The target is an HPt domain-containing protein from Gammaproteobacteria.

Target sequence: MANSAVTPTLDIQMLAHLEKTVGHEIIQFVIQQFLEYAPQQLQALQNSLKNSDLETLSQQAHQFKGESLQIGANQLGSLCDQLENFAEAGQLEAASAHLVKLEPEILRLKAALSQVNNDD

Starting antibody Fv, numbered sequentially along each chain (H: marks heavy-chain residues and L: light-chain residues, while target residues have no prefix): VH: QVQLQQPGAELVKPGTSMKLSCKASGYDFPLFSTHWVKQRPGQGLEWIGMILVLIGSRKYNENFKSKATLTVDKSSSTAYMQFSSLTSEDSAVYYCVRILFSERKGKIGSPYWGQGTTLTVSS VL: DIVLTQSPASLAVSLGQRATISCRASESILRKHENYLHWYQQKPGQPPKLLIFRASDLASGIPVRFSGSGSRTDFTLTINPVEADDVATYYCHQNLATPPTFGSGTKLEIK

Predicted structure:
Amino acid sequence: MANSAVTPTLDIQMLAHLEKTVGHEIIQFVIQQFLEYAPQQLQALQNSLKNSDLETLSQQAHQFKGESLQIGANQLGSLCDQLENFAEAGQLEAASAHLVKLEPEILRLKAALSQVNNDD
Amino acid sequence: QVQLQQPGAELVKPGTSMKLSCKASGYDFPLFSTHWVKQRPGQGLEWIGMILVLIGSRKYNENFKSKATLTVDKSSSTAYMQFSSLTSEDSAVYYCVRILFSERKGKIGSPYWGQGTTLTVSS
Amino acid sequence: DIVLTQSPASLAVSLGQRATISCRASESILRKHENYLHWYQQKPGQPPKLLIFRASDLASGIPVRFSGSGSRTDFTLTINPVEADDVATYYCHQNLATPPTFGSGTKLEIK
Repeated sequence: MANSAVTPTLDIQMLAHLEKTVGHEIIQFVIQQFLEYAPQQLQALQNSLKNSDLETLSQQAHQFKGESLQIGANQLGSLCDQLENFAEAGQLEAASAHLVKLEPEILRLKAALSQVNNDD
Repeated sequence: QVQLQQPGAELVKPGTSMKLSCKASGYDFPLFSTHWVKQRPGQGLEWIGMILVLIGSRKYNENFKSKATLTVDKSSSTAYMQFSSLTSEDSAVYYCVRILFSERKGKIGSPYWGQGTTLTVSS
Repeated sequence: DIVLTQSPASLAVSLGQRATISCRASESILRKHENYLHWYQQKPGQPPKLLIFRASDLASGIPVRFSGSGSRTDFTLTINPVEADDVATYYCHQNLATPPTFGSGTKLEIK
């Protein structure tokens, strides 16, 4: 049986390294802000898609990708990257089908981040 | 290649408001937090606060919440710190500092400091 | 706020000798086996430059004559041997808690 690489929901090692370098409470603030604003980011993507505004959708996906990657949310970042690519290619149907994957991943990420915070 | 450009000096009168700028280049500005640090002779270094460039969220040292407002203009890659009603206690060098959150290779770089703006508040 | 107390406030050292600078934190800054204590060098007219991070790790490009030690609340920066280029003010810095704080500084001079 062949093993395949899976993009992790959260790169725990990277996040621990950032915490040690940037600062513990500063990283906790970053995590808190990300979790607080993620629903608004998702809704903004949904609204742009509903309006067929692919230019805005691409910009929002790019921003959410950056926010995700800065805390080690590699899978969410990958989904946002793919969404950005569909939007830039003008592929409305593909973007719509792909966007539905974001909310389940945000929920998985929220659980993973909560576990890291609770290790205090 | 990475640069944080700050005006070298500003001379202002007490009671005015002003905005210090910090123009970033050589990196993807939205992917980093920007911090501000005050340095007075004999008082050392004080962290003022930070802004998360992508979200716009701010966190302040309690001592500076009523004095400073941090903002960004993403289109010009410029961070700002706006002062309310300046006094002589605000005379200091002000640094903007880039903190690198994430590199894909897991490498975390040192904080990058601007050259600082010397603010003089004098009658 | 976590207060960092440096000593001495100033230090005069002959070229080639050892300089030792102390930093005491008002509470432990150790978390998960790491000390959130860093050392900066600031030369006149320049911004601070990172020397040591996490108490004892050398920053990129910093000569090995700089070293850091200590844990929890008591930390030491050692410069051995002191060179003319080391004339500067040295600050300890903690980033465990917000606000991140700095020590009051130690000015190193050549005697």

Every structure and outcome here comes from computation, and no affinity has been measured.

## Round 1

What does H:I55->Y/H:G109->A do to affinity for the target? In the starting design, our reference, H:I55 in CDR-H2 rests against Q33 and Y37, while H:G109 in CDR-H3 makes no lasting contact.

It raises predicted affinity, and this variant becomes the reference. H:Y55 keeps both contacts, reaches F34 and E67, and hydrogen-bonds to E67. H:A109 stays off the target. Tyrosine's broad ring and hydroxyl plausibly suit this aromatic and polar patch, though the two mutations are not tested apart.

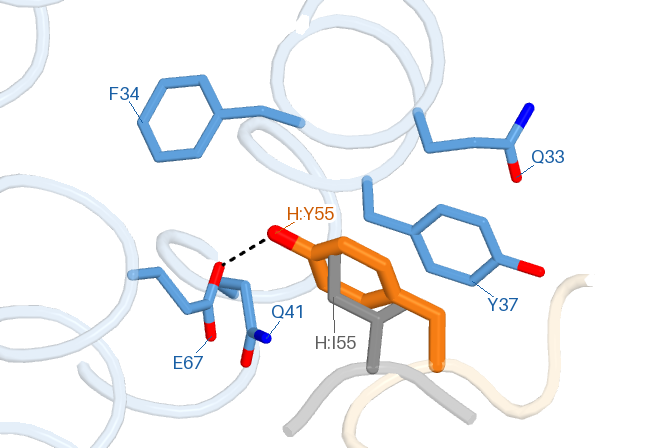
H:I55->Y beside Q33, F34, Y37 and E67, with the old side chain gray, the new one orange and target residues blue. Throughout, dashed lines are the polar contacts of just the one model drawn; the text goes by what most predictions agree on, which may be fewer bonds.

## Round 2

Compared with the reference, does L:R31->H/L:L96->F improve binding? L:R31 in CDR-L1 forms salt bridges with E19 and D120 and lies against H24. L:L96 in CDR-L3 also touches H24, and shares a backbone hydrogen bond with E25.

No, predicted binding is on a par, so the reference stays. L:H31 keeps only H24, and L:F96 repeats the leucine's contacts. Elsewhere, H:H35 loses I26 and H:I108 loses L18. The salt bridges appear dispensable, perhaps because exposed charges interact well with water anyway.

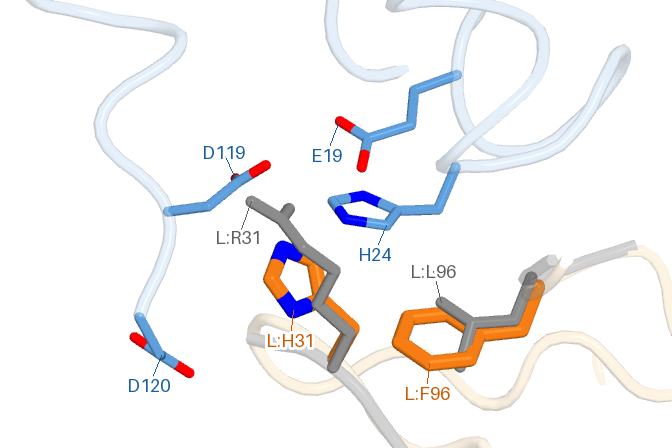
L:R31->H/L:L96->F near E19, H24, D119 and D120.

## Round 3

Is H:D28->P/H:Y55->S/L:N95->D/L:T98->K likely to strengthen binding? H:D28 only grazes H62, while H:Y55 covers Q33, F34, Y37 and E67. In CDR-L3, L:N95 touches G23 and hydrogen-bonds to the backbones of T21 and H24, and L:T98 hydrogen-bonds to E25.

No, it is predicted to weaken binding greatly, and we discard it. The variant has no reliable placement on the target, so there are no new contacts to read. Losing the tyrosine ring and putting charges at two hydrogen-bonding positions could each hurt, but the blame cannot be divided.

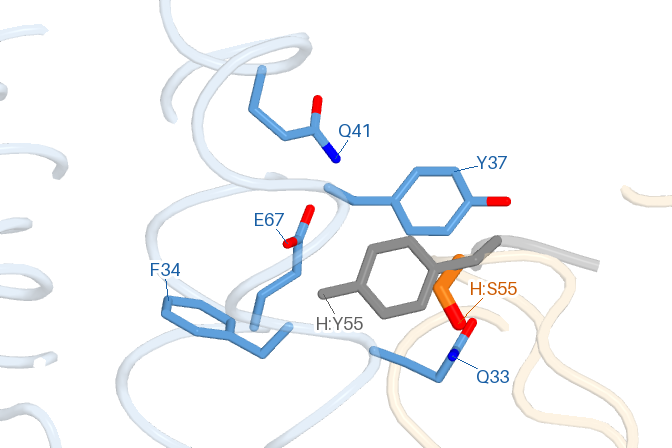
H:Y55->S, laid onto the earlier design's pose, with Q33, F34, Y37 and E67.

## Round 4

Should H:H35->M/H:L54->F be avoided? H:H35 in CDR-H1 touches I26, and H:L54 in CDR-H2 sits against Q63 and E67.

No, it boosts predicted binding and gives us a new reference. H:F54 meets the same two residues, H:M35 has no persistent target contact, and H:F101 loses Q70. These contacts do not explain the gain.

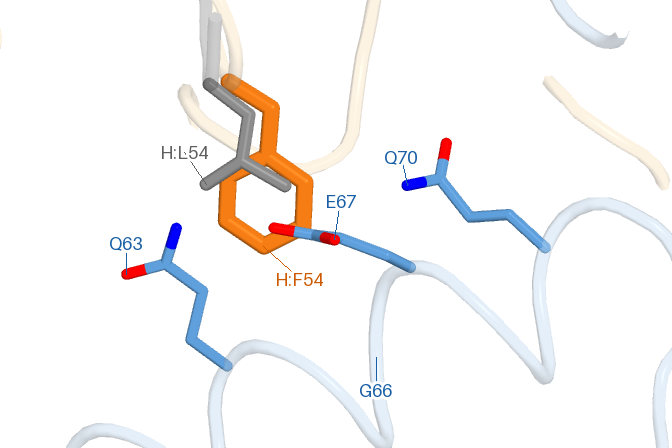
H:L54->F next to Q63, G66, E67 and Q70.

## Round 5

Suppose someone swaps in H:R58->K/L:R31->L/L:H38->Y/L:L96->F. Is that an upgrade? H:R58 just brushes F29, as L:H38 does K20. L:R31 has a salt bridge to E19 and a hydrogen bond to H24, and L:L96 contacts H24 and the E25 backbone.

No, it is a predicted downgrade, and the reference holds. H:K58 and L:F96 behave like the residues they replace, and L:Y38 adds a hydrogen bond to the K20 backbone. However, L:L31 touches H24 without any polar bond, L:Y36 loses K20, and L:T98 loses its packing against E25. Leucine may be too nonpolar beside E19 and H24, though it is only one of four changes.

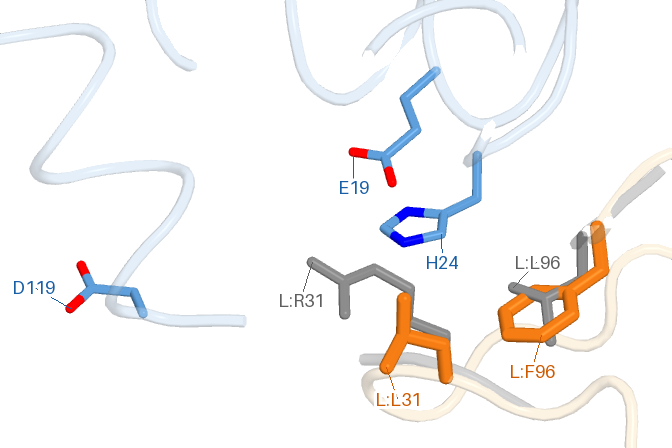
L:R31->L/L:L96->F with E19, H24 and D119.

## Round 6

What happens to affinity with H:L52->F/H:S57->D? Both positions are in CDR-H2. H:L52 nestles against F29, V30 and Q33, and H:S57 hydrogen-bonds to Q33.

Predicted affinity falls sharply, so neither mutation is kept. H:F52 holds F29 and V30 but loses Q33, while H:D57 hydrogen-bonds to both Q33 and Y37. H:F101 regains Q70, L:P100 meets I26, and L:R54 comes close to the like-charged K20. The rigid ring may fit this helix face poorly, or partly burying the aspartate's charge may cost more than its extra bond returns.

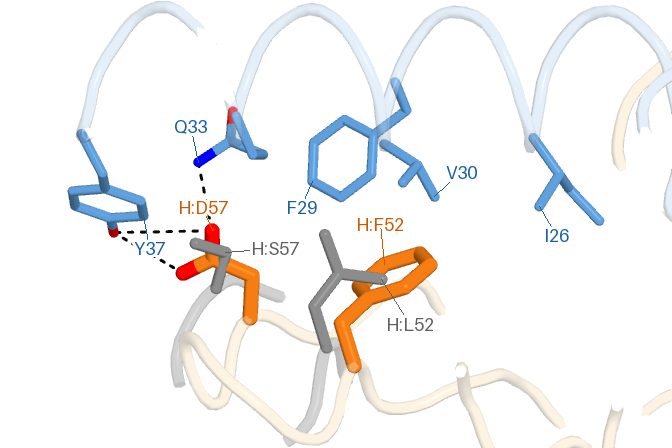
H:L52->F/H:S57->D against I26, F29, V30, Q33 and Y37.

## Round 7

Does L:Y36->N/L:L96->Y bind better than the reference? L:Y36 in CDR-L1 lies over E19, K20 and G23. L:L96 touches H24 and bonds to the E25 backbone.

No, predicted binding declines, and we keep the reference. L:N36 only skims K20 and G23, and L:Y96 gives up H24 and the backbone bond, hardly reaching E25. Asparagine is probably too small to cover the surface that glycine leaves open, although either loss could account for the result.

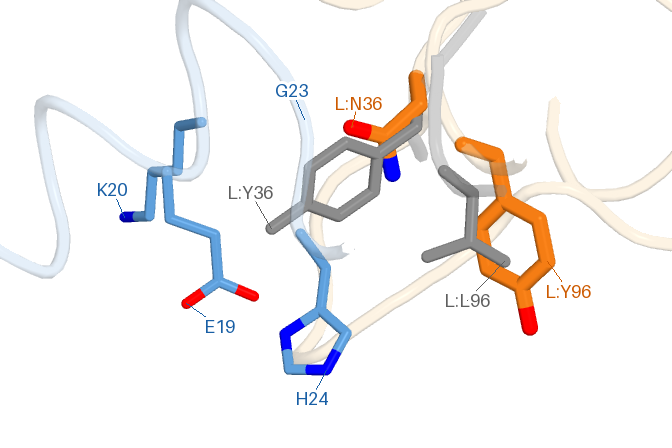
L:Y36->N/L:L96->Y around E19, K20, G23 and H24.

## Round 8

Is H:L31->N/L:A97->L likely to tighten binding? H:L31 in CDR-H1 rests on G66, and L:A97 in CDR-L3 makes only faint contact with E25.

No, the prediction is neutral, and the reference is unchanged. H:N31 scarcely reaches G66 and Q70, while L:L97 now leans on E25. A small loss may offset a small gain, or neither contact may matter much.

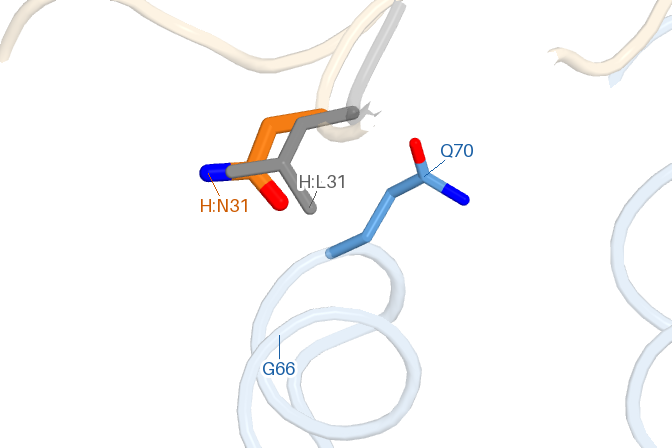
H:L31->N near G66 and Q70.

## Round 9

Is H:F54->V/H:S102->F a pair to avoid? H:F54 contacts Q63 and E67, while H:S102 in CDR-H3 grazes M14.

Not necessarily: predicted binding is about the same, and we stay with the reference. H:V54 keeps both contacts, and H:F102 settles against M14, L69 and Q70. Position H:54 may accept several hydrophobic shapes, or the new ring at H:102 may make up for the smaller valine.

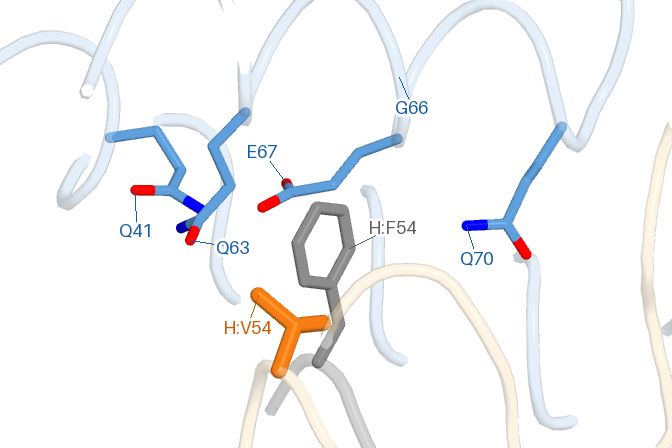
H:F54->V beside Q63, G66, E67 and Q70.

## Round 10

Suppose we put in H:K107->S/L:L96->F. Does binding benefit? H:K107 in CDR-H3 only brushes H17, and L:L96 contacts H24 and the E25 backbone.

No, it is predicted to be a wash, and neither mutation is carried forward. H:S107 gains a backbone hydrogen bond to H17, but L:F96 is left with a faint touch on E25. L:N95 also loses G23, and L:T98 its packing against E25. The new bond may balance a looser CDR-L3.

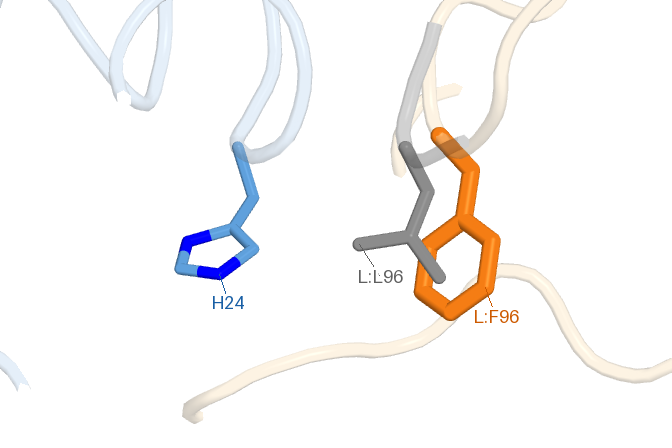
L:L96->F next to H24.

## Round 11

How does L:R31->L/L:T98->R affect affinity? L:R31 pairs with E19 and hydrogen-bonds to H24. L:T98 hydrogen-bonds to E25 through both backbone and side chain.

It lowers predicted affinity a great deal, and the reference stands. L:L31 and L:R98 still touch H24 and E25 respectively, but all those polar bonds vanish, and a new contact between H:I99 and I26 does not compensate. Arginine forms no salt bridge with E25, which suggests that threonine's short reach and hydroxyl matter more than opposite charge. The leucine may share the blame.

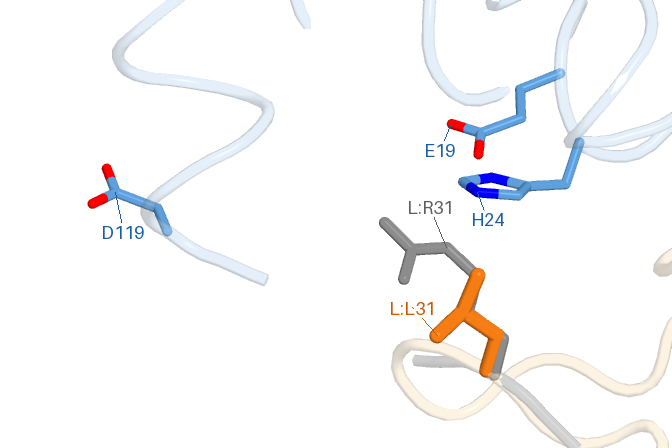
L:R31->L with E19, H24 and D119.

## Round 12

Does H:L31->D/L:R31->H/L:L96->F/L:P100->L improve on the reference? H:L31 rests on G66, L:R31 bonds to E19 and H24, and L:L96 contacts H24 and E25. L:P100 in CDR-L3 hardly reaches I26.

Yes, predicted binding improves, and all four mutations enter the reference. H:D31 makes a backbone hydrogen bond to Q70, and its neighbor H:F32 now lies against L18, V30 and Q70. L:H31 hydrogen-bonds to H24 and D120, L:F96 preserves the leucine's contacts, and L:L100 presses on I26. L:Y36 loses K20, and L:T98 its packing against E25.

Since L:R31->H/L:L96->F is neutral in round 2, on an earlier reference, the other two mutations are the likelier source, perhaps through added hydrophobic burial.

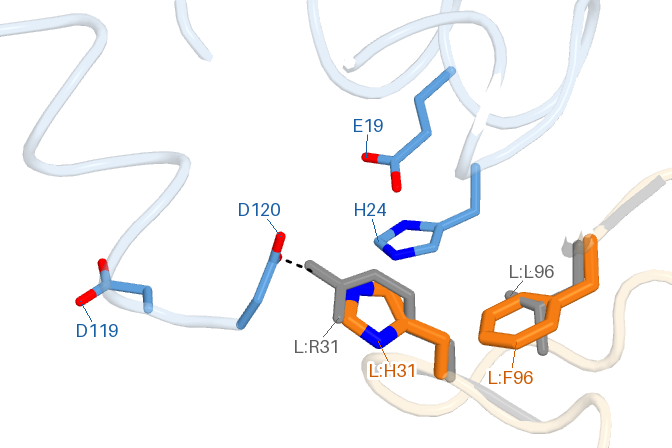
L:R31->H/L:L96->F among E19, H24, D119 and D120.

## Round 13

Is H:S57->K/H:K107->R likely to strengthen binding? H:S57 touches F29 and hydrogen-bonds to Q33, while H:K107 just skims M14.

No, it is expected to weaken it, and we set it aside. H:K57 trades F29 and the Q33 bond for a hydrogen bond to Y37, and H:R107 makes no lasting contact. L:Y36 recovers K20, but H:F32 loses L18, V30 and Q70. The long lysine may shift the heavy chain enough to unseat that ring.

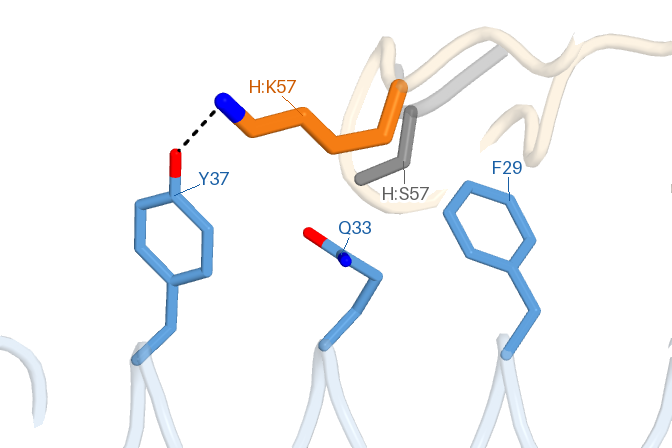
H:S57->K near F29, Q33 and Y37.

## Round 14

Should we steer clear of H:D31->G/H:S57->R? H:D31 bonds to Q70 through its backbone, and H:S57 contacts F29 and Q33.

Yes, predicted binding drops, and the reference remains. H:G31 keeps the backbone bond. H:R57 hydrogen-bonds to Q33 and Y37 and forms a salt bridge with E36, and H:L100 gains L18, V22 and V30. Yet H:F32 again loses L18, V30 and Q70. Charged replacements of either sign at H:57 accompany declines, suggesting that small, neutral serine fits better, though each comes with a second mutation.

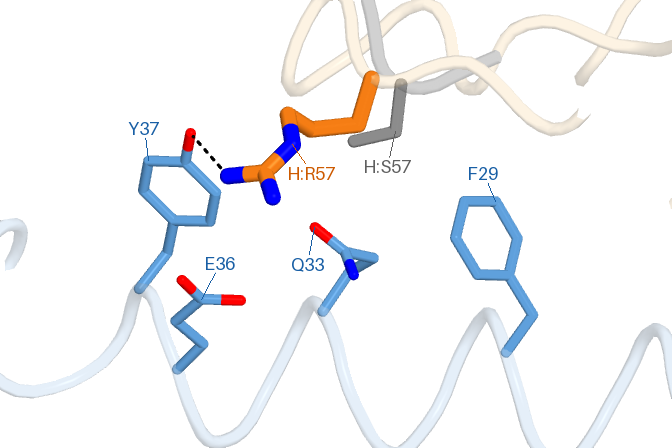
H:S57->R with F29, Q33, E36 and Y37.

## What the predictions favor

The best design comes from round 12 and carries H:L31->D/H:H35->M/H:L54->F/H:I55->Y/H:G109->A/L:R31->H/L:L96->F/L:P100->L. Its modelled interface is confident, and it is predicted to bind far better than the start.

Final sequence: VH: QVQLQQPGAELVKPGTSMKLSCKASGYDFPDFSTMWVKQRPGQGLEWIGMILVFYGSRKYNENFKSKATLTVDKSSSTAYMQFSSLTSEDSAVYYCVRILFSERKGKIASPYWGQGTTLTVSS VL: DIVLTQSPASLAVSLGQRATISCRASESILHKHENYLHWYQQKPGQPPKLLIFRASDLASGIPVRFSGSGSRTDFTLTINPVEADDVATYYCHQNFATPLTFGSGTKLEIK

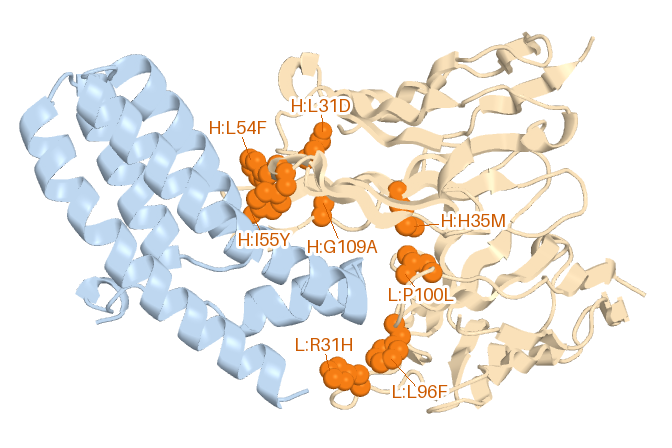
The whole final complex, with the target pale blue, the binder pale orange and side chains that differ from the start as orange spheres.

The predictions favor hydrophobic cover for the target's helices: H:F32 on L18, V22 and V30, H:L52 on F29 and V30, H:F101 on M14 and L69, and H:M50 and L:L100 on I26. They also favor a tyrosine at H:55 across Q33, F34, Y37 and E67, a hydrophobic residue at H:54, and a broad ring at L:36 over E19 and G23.

Polar contacts appear best served by compact, neutral residues: H:S57 for Q33, L:N95 for the backbone from K20 to H24, and L:T98 for E25. Beside H24, L:31 accepts arginine or histidine, and L:96 leucine or phenylalanine.

The changes to be wary of, all tested alongside others, are charges at H:57, L:95 or L:98, small residues at H:55 or L:36, phenylalanine at H:52, leucine at L:31 and tyrosine at L:96. An extra hydrogen bond or salt bridge seems a poor trade when it disturbs the packing around it.